# Substitutions in a minibinder against a SnoaL-like protein

The surface this binder covers, on a SnoaL-like domain-containing protein from Pseudomonadota, is made of two helical stretches, a loop and an adjoining strand. It mixes leucines and aromatic rings with charged side chains. The 63-residue binder has two helices and meets it mostly with the first. All structures and binding outcomes here are computed predictions, with no affinity measurements behind them.

Target: MTPGVFRDLSERLTQAFVKGDFDLYRQIMVLPVRIEPRDGKPYTMETETELNQDFELYHKVTRLHGITDIYREILDIAEPGEDGTVAVTCLVHMLRQAGRAVDPFRAAFHFRETPDGWRLFRVQSSLGHINWTLGQGGIEDGSFT

Starting binder: LTEQEVREMIMGIVEGMELKVTGIQFLLIRYKGDLSKDLYDETKKFADEMNVKFDKLKAKLRS

Predicted starting complex, target first:
Amino acid sequence: MTPGVFRDLSERLTQAFVKGDFDLYRQIMVLPVRIEPRDGKPYTMETETELNQDFELYHKVTRLHGITDIYREILDIAEPGEDGTVAVTCLVHMLRQAGRAVDPFRAAFHFRETPDGWRLFRVQSSLGHINWTLGQGGIEDGSFT
Amino acid sequence: LTEQEVREMIMGIVEGMELKVTGIQFLLIRYKGDLSKDLYDETKKFADEMNVKFDKLKAKLRS
């Protein structure tokens, strides 16, 4: 995993969310996919149907917040673990035309190497799903480290 | 206020409600195994019906 490879995957992920392109999203992911939000129960998606249902909600939130770009500032690219997986820790900026939709938050994106390249299979985030999806004031950024 | 300004204010309020319903849908995904089937099904039906109503009203506000 290199910064250039991560930036390419990150840009494609942004395009998928902003445009609602599940086919592009599916190409970036590898099932099962685990999501670990700061303020909720972690969950695992085992099927493409489950992945699509979750994706459509993220796309809707992206659209409703008026997000036009998502920039993932690299903080660290970890050495491969014993299982060959790589964690990329970044600061996520969800941007709309005139500013940010939320304060920047930390995330760790975990990639597994496949015959088709690096694929995302686990996301840890300091963003609270409930705070972000419910539109409540005061987004509390937490550390997950 | 002009009609256009009022339409935009209503749209903003409607989109705020839509975001809250989206939050319910995330909770349904995350906590499905923690809810009775009856409560899950009723809450899902409510969310689906509300999203249809949001789509219809938003279309009229933009016309």

Each mutant is built on and compared with the incumbent, the best design so far. Every substituted position lies in the binder's first helix.

## 1. Positions 18 and 31

This mutant combines E to L at position 18 with Y to G at position 31. Binder E18 forms a salt bridge with target K60 and touches L64, while Y31 rests on target K41 and hydrogen-bonds to its backbone.

Checked in silico, the pair looks like a binder downgrade. No reliable binding pose emerges. Losing a charge pair, losing a ring and putting flexible glycine in a helix could each hurt, and their effects can't be separated.

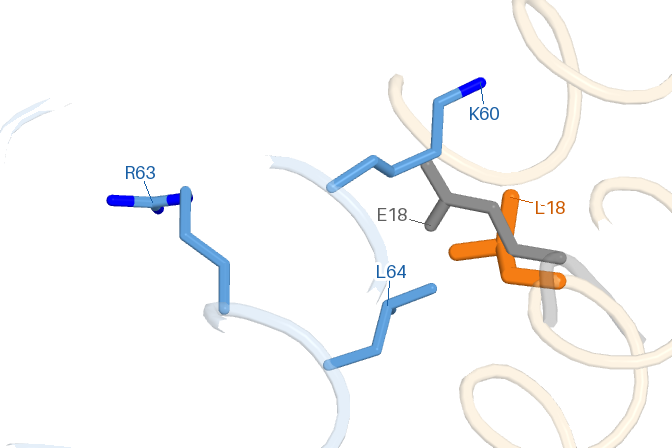
E to L at position 18 near target K60, R63 and L64, with the old side chain gray, the new one orange and target residues blue. Only one of the repeated predictions is pictured each time, with dashes for its possible hydrogen bonds; the text counts only contacts that most of the models share.

## 2. Position 19

The substitution is L to V at position 19. The leucine sits among target V61, L64, H65 and T133.

Relative to the incumbent, predicted binding deteriorates, and the mutant cannot be placed on the target with confidence. Valine is shorter and less comfortable in a helix, so it may fail to fill this patch.

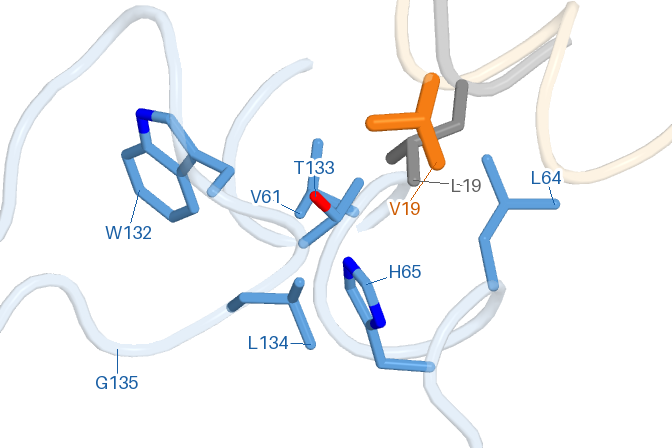
L to V at position 19, with target V61, L64, H65 and T133.

## 3. Position 20

Here we have K to D at position 20, where the lysine hydrogen-bonds to the backbone of target L134.

With aspartate, the modelled complex seems more loosely bound. Its geometry is too uncertain to read contacts from. Aspartate's short reach and weak helix preference are possible causes.

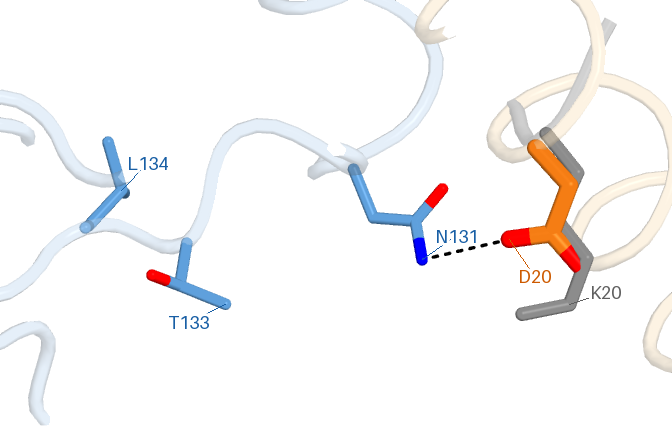
K to D at position 20, beside target N131, T133 and L134.

## 4. Position 30

This mutant carries R to V at position 30. The arginine lies across target P37, G40, K41 and Y43, and both touches and hydrogen-bonds to H129.

In silico, this looks like a binder upgrade, and it becomes the incumbent. Valine touches only K41 and Y43, so the shorter contact list doesn't explain the gain. Perhaps the site prefers a nonpolar group to a partly buried positive charge beside K41.

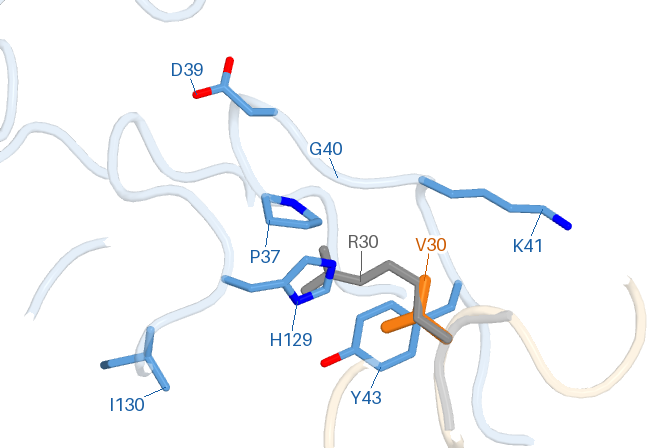
R to V at position 30, with target P37, G40, K41, Y43 and H129.

## 5. Position 15

Next is E to I at position 15, whose glutamate leans on target L64.

Predicted binding is essentially unchanged, so E15 stays. Isoleucine touches the same leucine and gains no other partner, which suggests an edge position where extra hydrophobicity buys little.

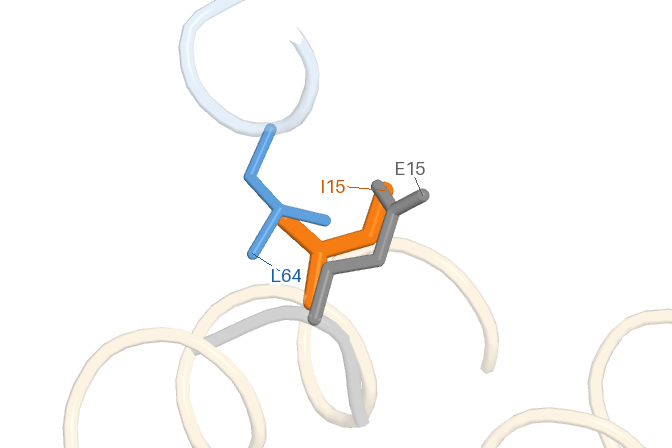
E to I at position 15, next to target L64.

## 6. Positions 23 and 30

This one pairs G to H at position 23 with V to M at position 30. The glycine has no consistent target contact, and the valine touches target K41 and Y43.

With both substitutions, the predicted complex seems more tightly bound, and both carry forward. H23 reaches target I130, T133 and L134, while M30 lies against G40, Y43 and H129. Binder Y31 also picks up target G40, and binder I29 loses L57. Filling the space over the glycine and lengthening the nonpolar side chain at 30 are both plausible gains, but neither is tested alone.

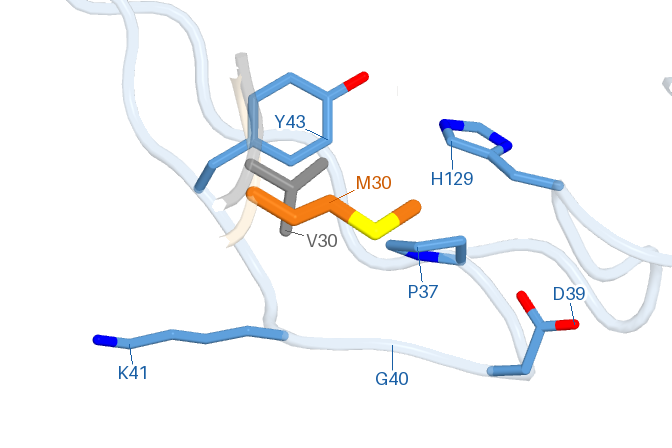
V to M at position 30, with target G40, K41, Y43 and H129.

## 7. Position 20

The substitution is K to E at position 20. In the current incumbent, the lysine simply rests against target L134.

The computed result looks like a wash, and K20 is kept. Glutamate makes the same contact. Negative charge alone therefore seems a poor explanation for the aspartate result; length or helix preference fits better, although the surrounding binder has also changed since then.

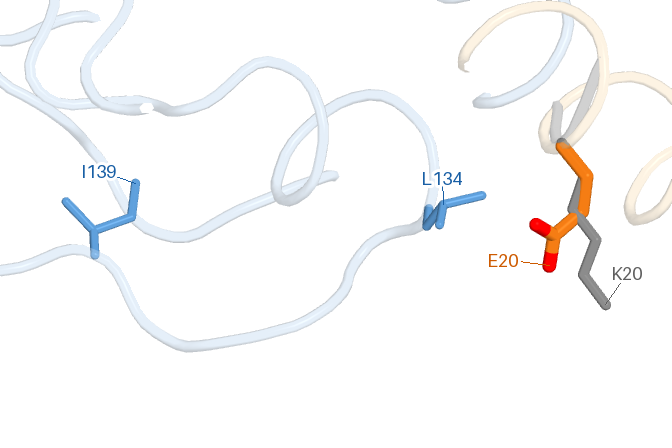
K to E at position 20, near target L134 and I139.

## 8. Position 26

Now take F to R at position 26. The phenyl ring sits between the target's helical stretches, against L57, Y58, H129 and T133.

Against the incumbent, modelled binding weakens. Arginine forms a salt bridge with target D54 and a hydrogen bond to Y43, and keeps the ring's partners except T133. Elsewhere, binder T22 and L27 gain contacts, but L19, K20 and I29 lose target V61, L134 and D54, respectively. The new polar bonds probably don't repay burying a charge and giving up the ring.

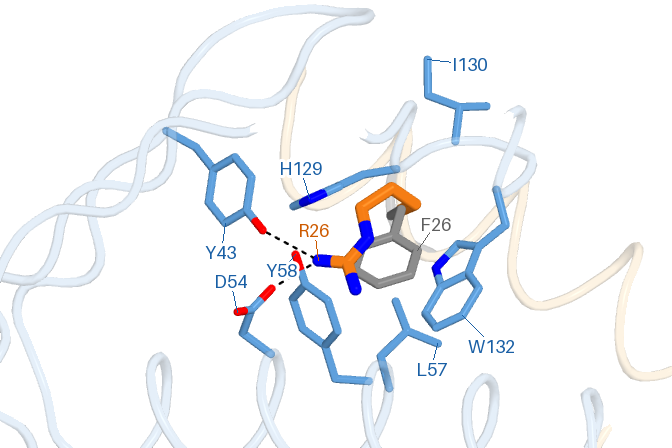
F to R at position 26, with target Y43, D54, L57, Y58 and H129.

## 9. Position 22

This mutant has T to V at position 22, where threonine touches target L57 and V61.

With valine, the complex is predicted to hold together more tightly, giving a new incumbent. V22 keeps those neighbours and adds target K60. The swap replaces a hydroxyl with a methyl at nearly constant shape, which likely suits this greasy stretch of helix.

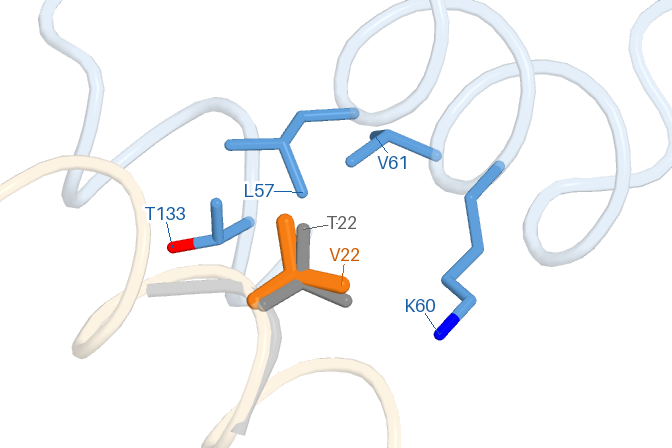
T to V at position 22, against target L57, K60 and V61.

## 10. Position 29

Here it is I to T at position 29. The isoleucine contacts target Y43 and D54.

Run in silico, it comes out as a downgrade. Threonine retains only Y43, and the salt bridge from binder E18 to target K60 also disappears. A smaller, more polar side chain presumably covers this spot less well.

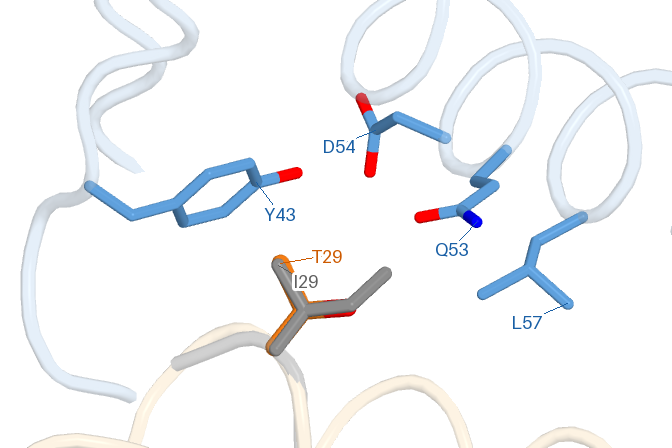
I to T at position 29, near target Y43, D54 and L57.

## 11. Position 25

The substitution is Q to M at position 25, whose glutamine lies against target L57.

Expected binding stays about level with the incumbent, which keeps Q25. Methionine also touches just L57. As at position 15, making a lightly engaged residue greasier seems to add little.

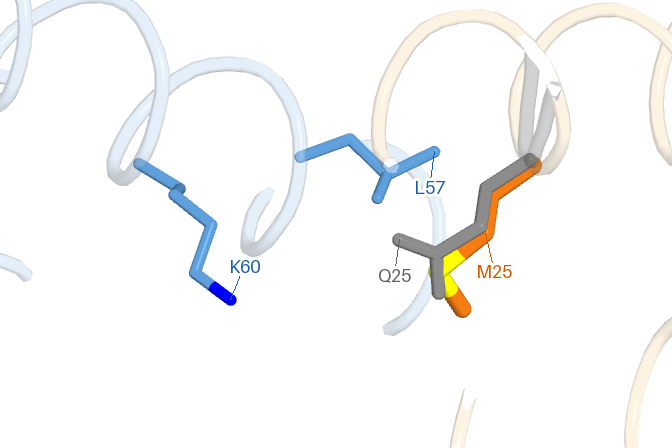
Q to M at position 25, beside target L57 and K60.

## 12. Positions 18 and 31

This mutant combines E to M at position 18 with Y to A at position 31. E18 pairs with target K60 and touches L64; Y31 covers target G40 and K41 and hydrogen-bonds to the K41 backbone.

With these two, the modelled complex seems looser. M18 keeps L64 without the salt bridge, and A31 has no lasting hold on the target. Binder I29 regains target L57, and binder K58 no longer sits near the like-charged target R63, but evidently that isn't enough. Losing the tyrosine's grip on the loop is a plausible cause, though either substitution could be responsible.

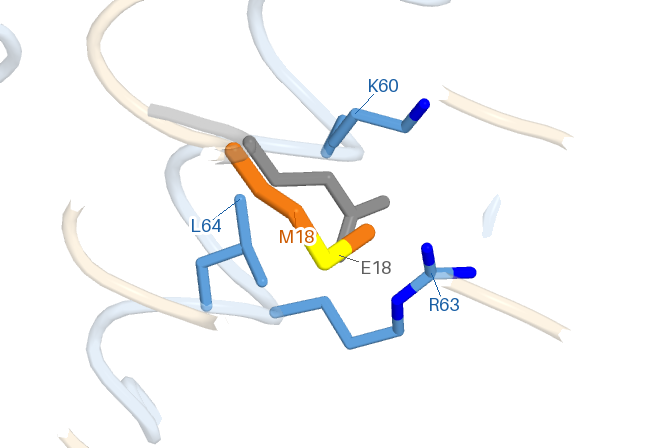
E to M at position 18, with target K60, R63 and L64.

## 13. Position 30

Next comes M to F at position 30. In this incumbent, the methionine touches target G40, K41 and Y43.

The prediction points to a poorer binder. Phenylalanine contacts P37, G40 and Y43, while neighbouring binder Y31 loses both G40 and its hydrogen bond to the K41 backbone. The rigid ring may be too bulky to let the loop settle against Y31.

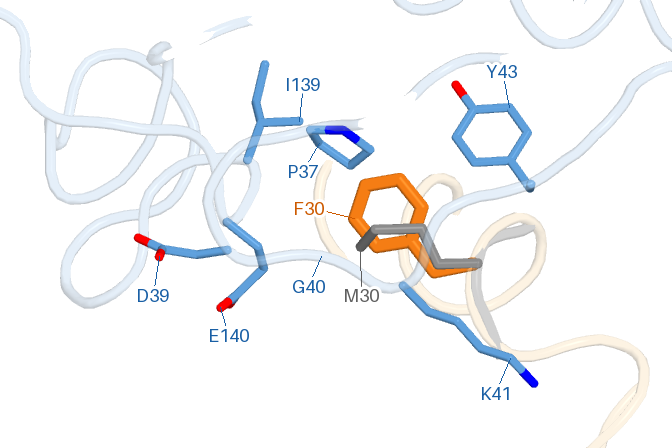
F in place of M at position 30, with target P37, G40, K41 and Y43.

## 14. Position 30

This time it is M to N at position 30, replacing the same methionine against target G40, K41 and Y43.

Relative to the incumbent, predicted binding deteriorates sharply. Asparagine touches only Y43, and binder Y31 again loses G40 and its backbone hydrogen bond. Small size alone is an unlikely cause, since valine beats arginine here. Taken together, the variants suggest a site that wants a nonpolar side chain of moderate bulk.

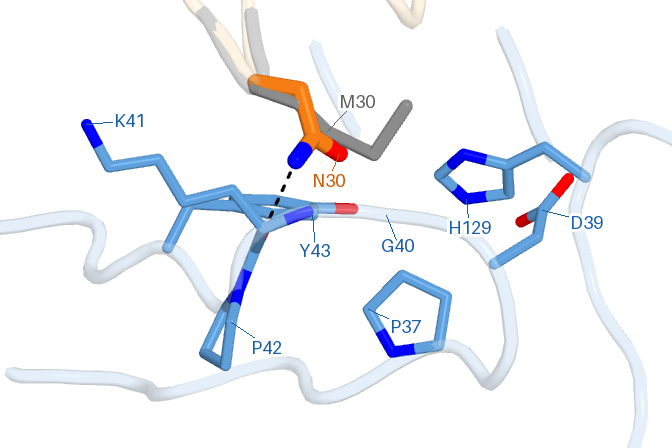
M to N at position 30, with target G40, K41, Y43 and H129.

## 15. Position 26

The substitution is F to D at position 26, taking the ring away from target L57, Y58, H129 and T133.

With aspartate, the computed complex seems more weakly bound. D26 only grazes target L57, I130 and N131. Binder L19 and H23 both lose target T133, and the E18 salt bridge goes too. A short carboxylate probably leaves the pocket underfilled, and it may be repelled by target D54.

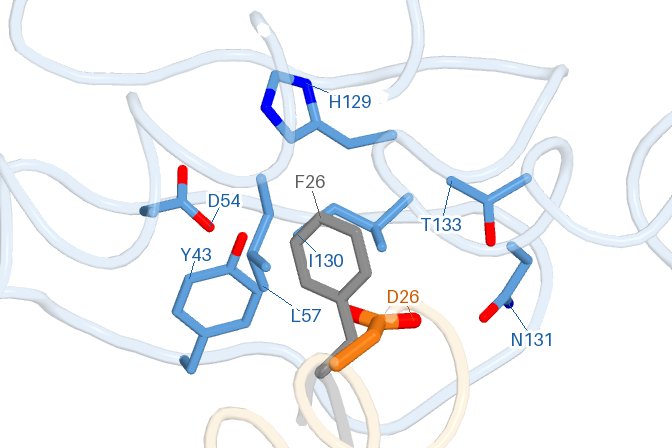
F to D at position 26, near target D54, L57, I130 and N131.

## 16. Position 26

This mutant carries F to W at position 26, again starting from the ring against target L57, Y58, H129 and T133.

Checked computationally, it looks like an upgrade and takes over as incumbent. Tryptophan keeps those partners, reaches target V61 and W132, and hydrogen-bonds to D54. The indole seems to fill the pocket more fully while supplying a polar bond without arginine's charge. The gain comes despite losing the salt bridge between binder E18 and target K60, so that pair looks dispensable here.

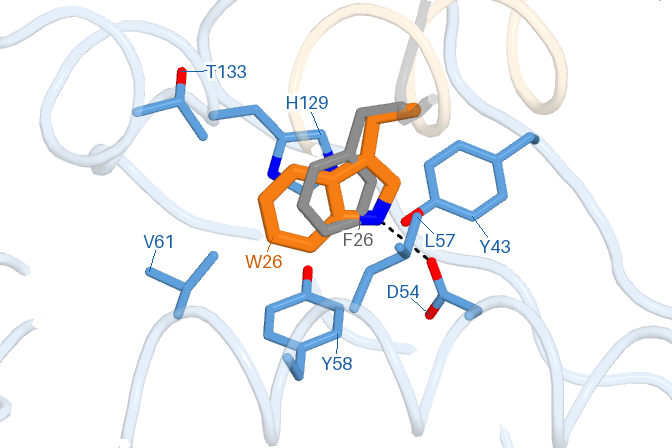
F to W at position 26, with target D54, L57, Y58, V61, H129 and T133.

## 17. Position 18

Here we have E to P at position 18, where the glutamate now touches only target L64.

Compared with the incumbent, predicted binding falls off steeply. Proline just brushes target K60 and L64, binder E15 loses L64, and binder K58 is no longer close to target R63. Proline cannot donate a backbone hydrogen bond, so it likely distorts the helix that presents the interface.

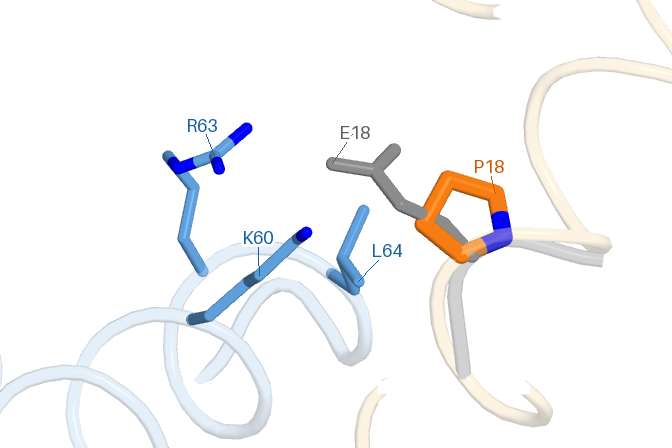
E to P at position 18, near target K60, R63 and L64.

## What this target wants from a binder

The best design overall is mutant 16, with T to V at position 22, G to H at 23, F to W at 26 and R to M at 30. Its predicted binding is far better than the starting binder's, and its interface is modelled with confidence.

Final binder: LTEQEVREMIMGIVEGMELKVVHIQWLLIMYKGDLSKDLYDETKKFADEMNVKFDKLKAKLRS

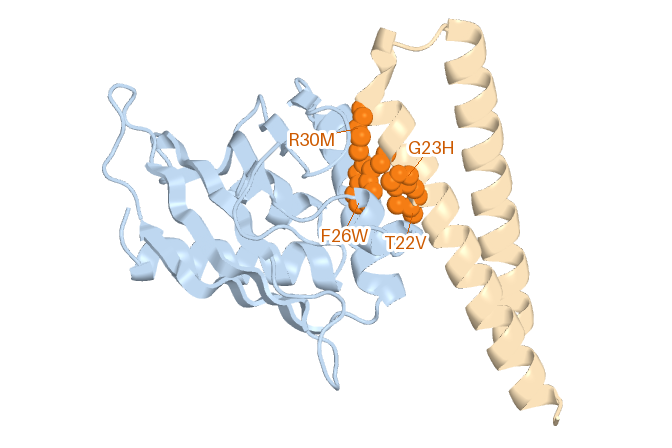
The whole final complex, with the target pale blue, the binder pale orange and side chains that differ from the start shown as orange spheres.

The predictions favor an unbroken helix with a largely nonpolar face. At its centre, binder position 26 does best with a large aromatic, with tryptophan filling the space by target L57, Y58 and W132 and bonding to D54. Leucine at 19 and valine at 22 cover the patch around target V61. Histidine at 23 lies against target I130 and L134 and hydrogen-bonds to T133, though its benefit is seen only together with M30.

Toward the target's loop and Y43, the models favor isoleucine at binder position 29 and a medium-sized nonpolar residue at 30. Y31 looks worth keeping for its hydrogen bond to the target K41 backbone, although it is never changed alone. Binder positions 15, 20 and 25 tolerate the longer side chains tried, without a predicted gain.

The predictions argue against a charge at 26, a polar residue or phenylalanine at 30, smaller side chains at 19 or 29, aspartate at 20 and proline within the helix. On this surface, they reward a close nonpolar fit more consistently than a salt bridge.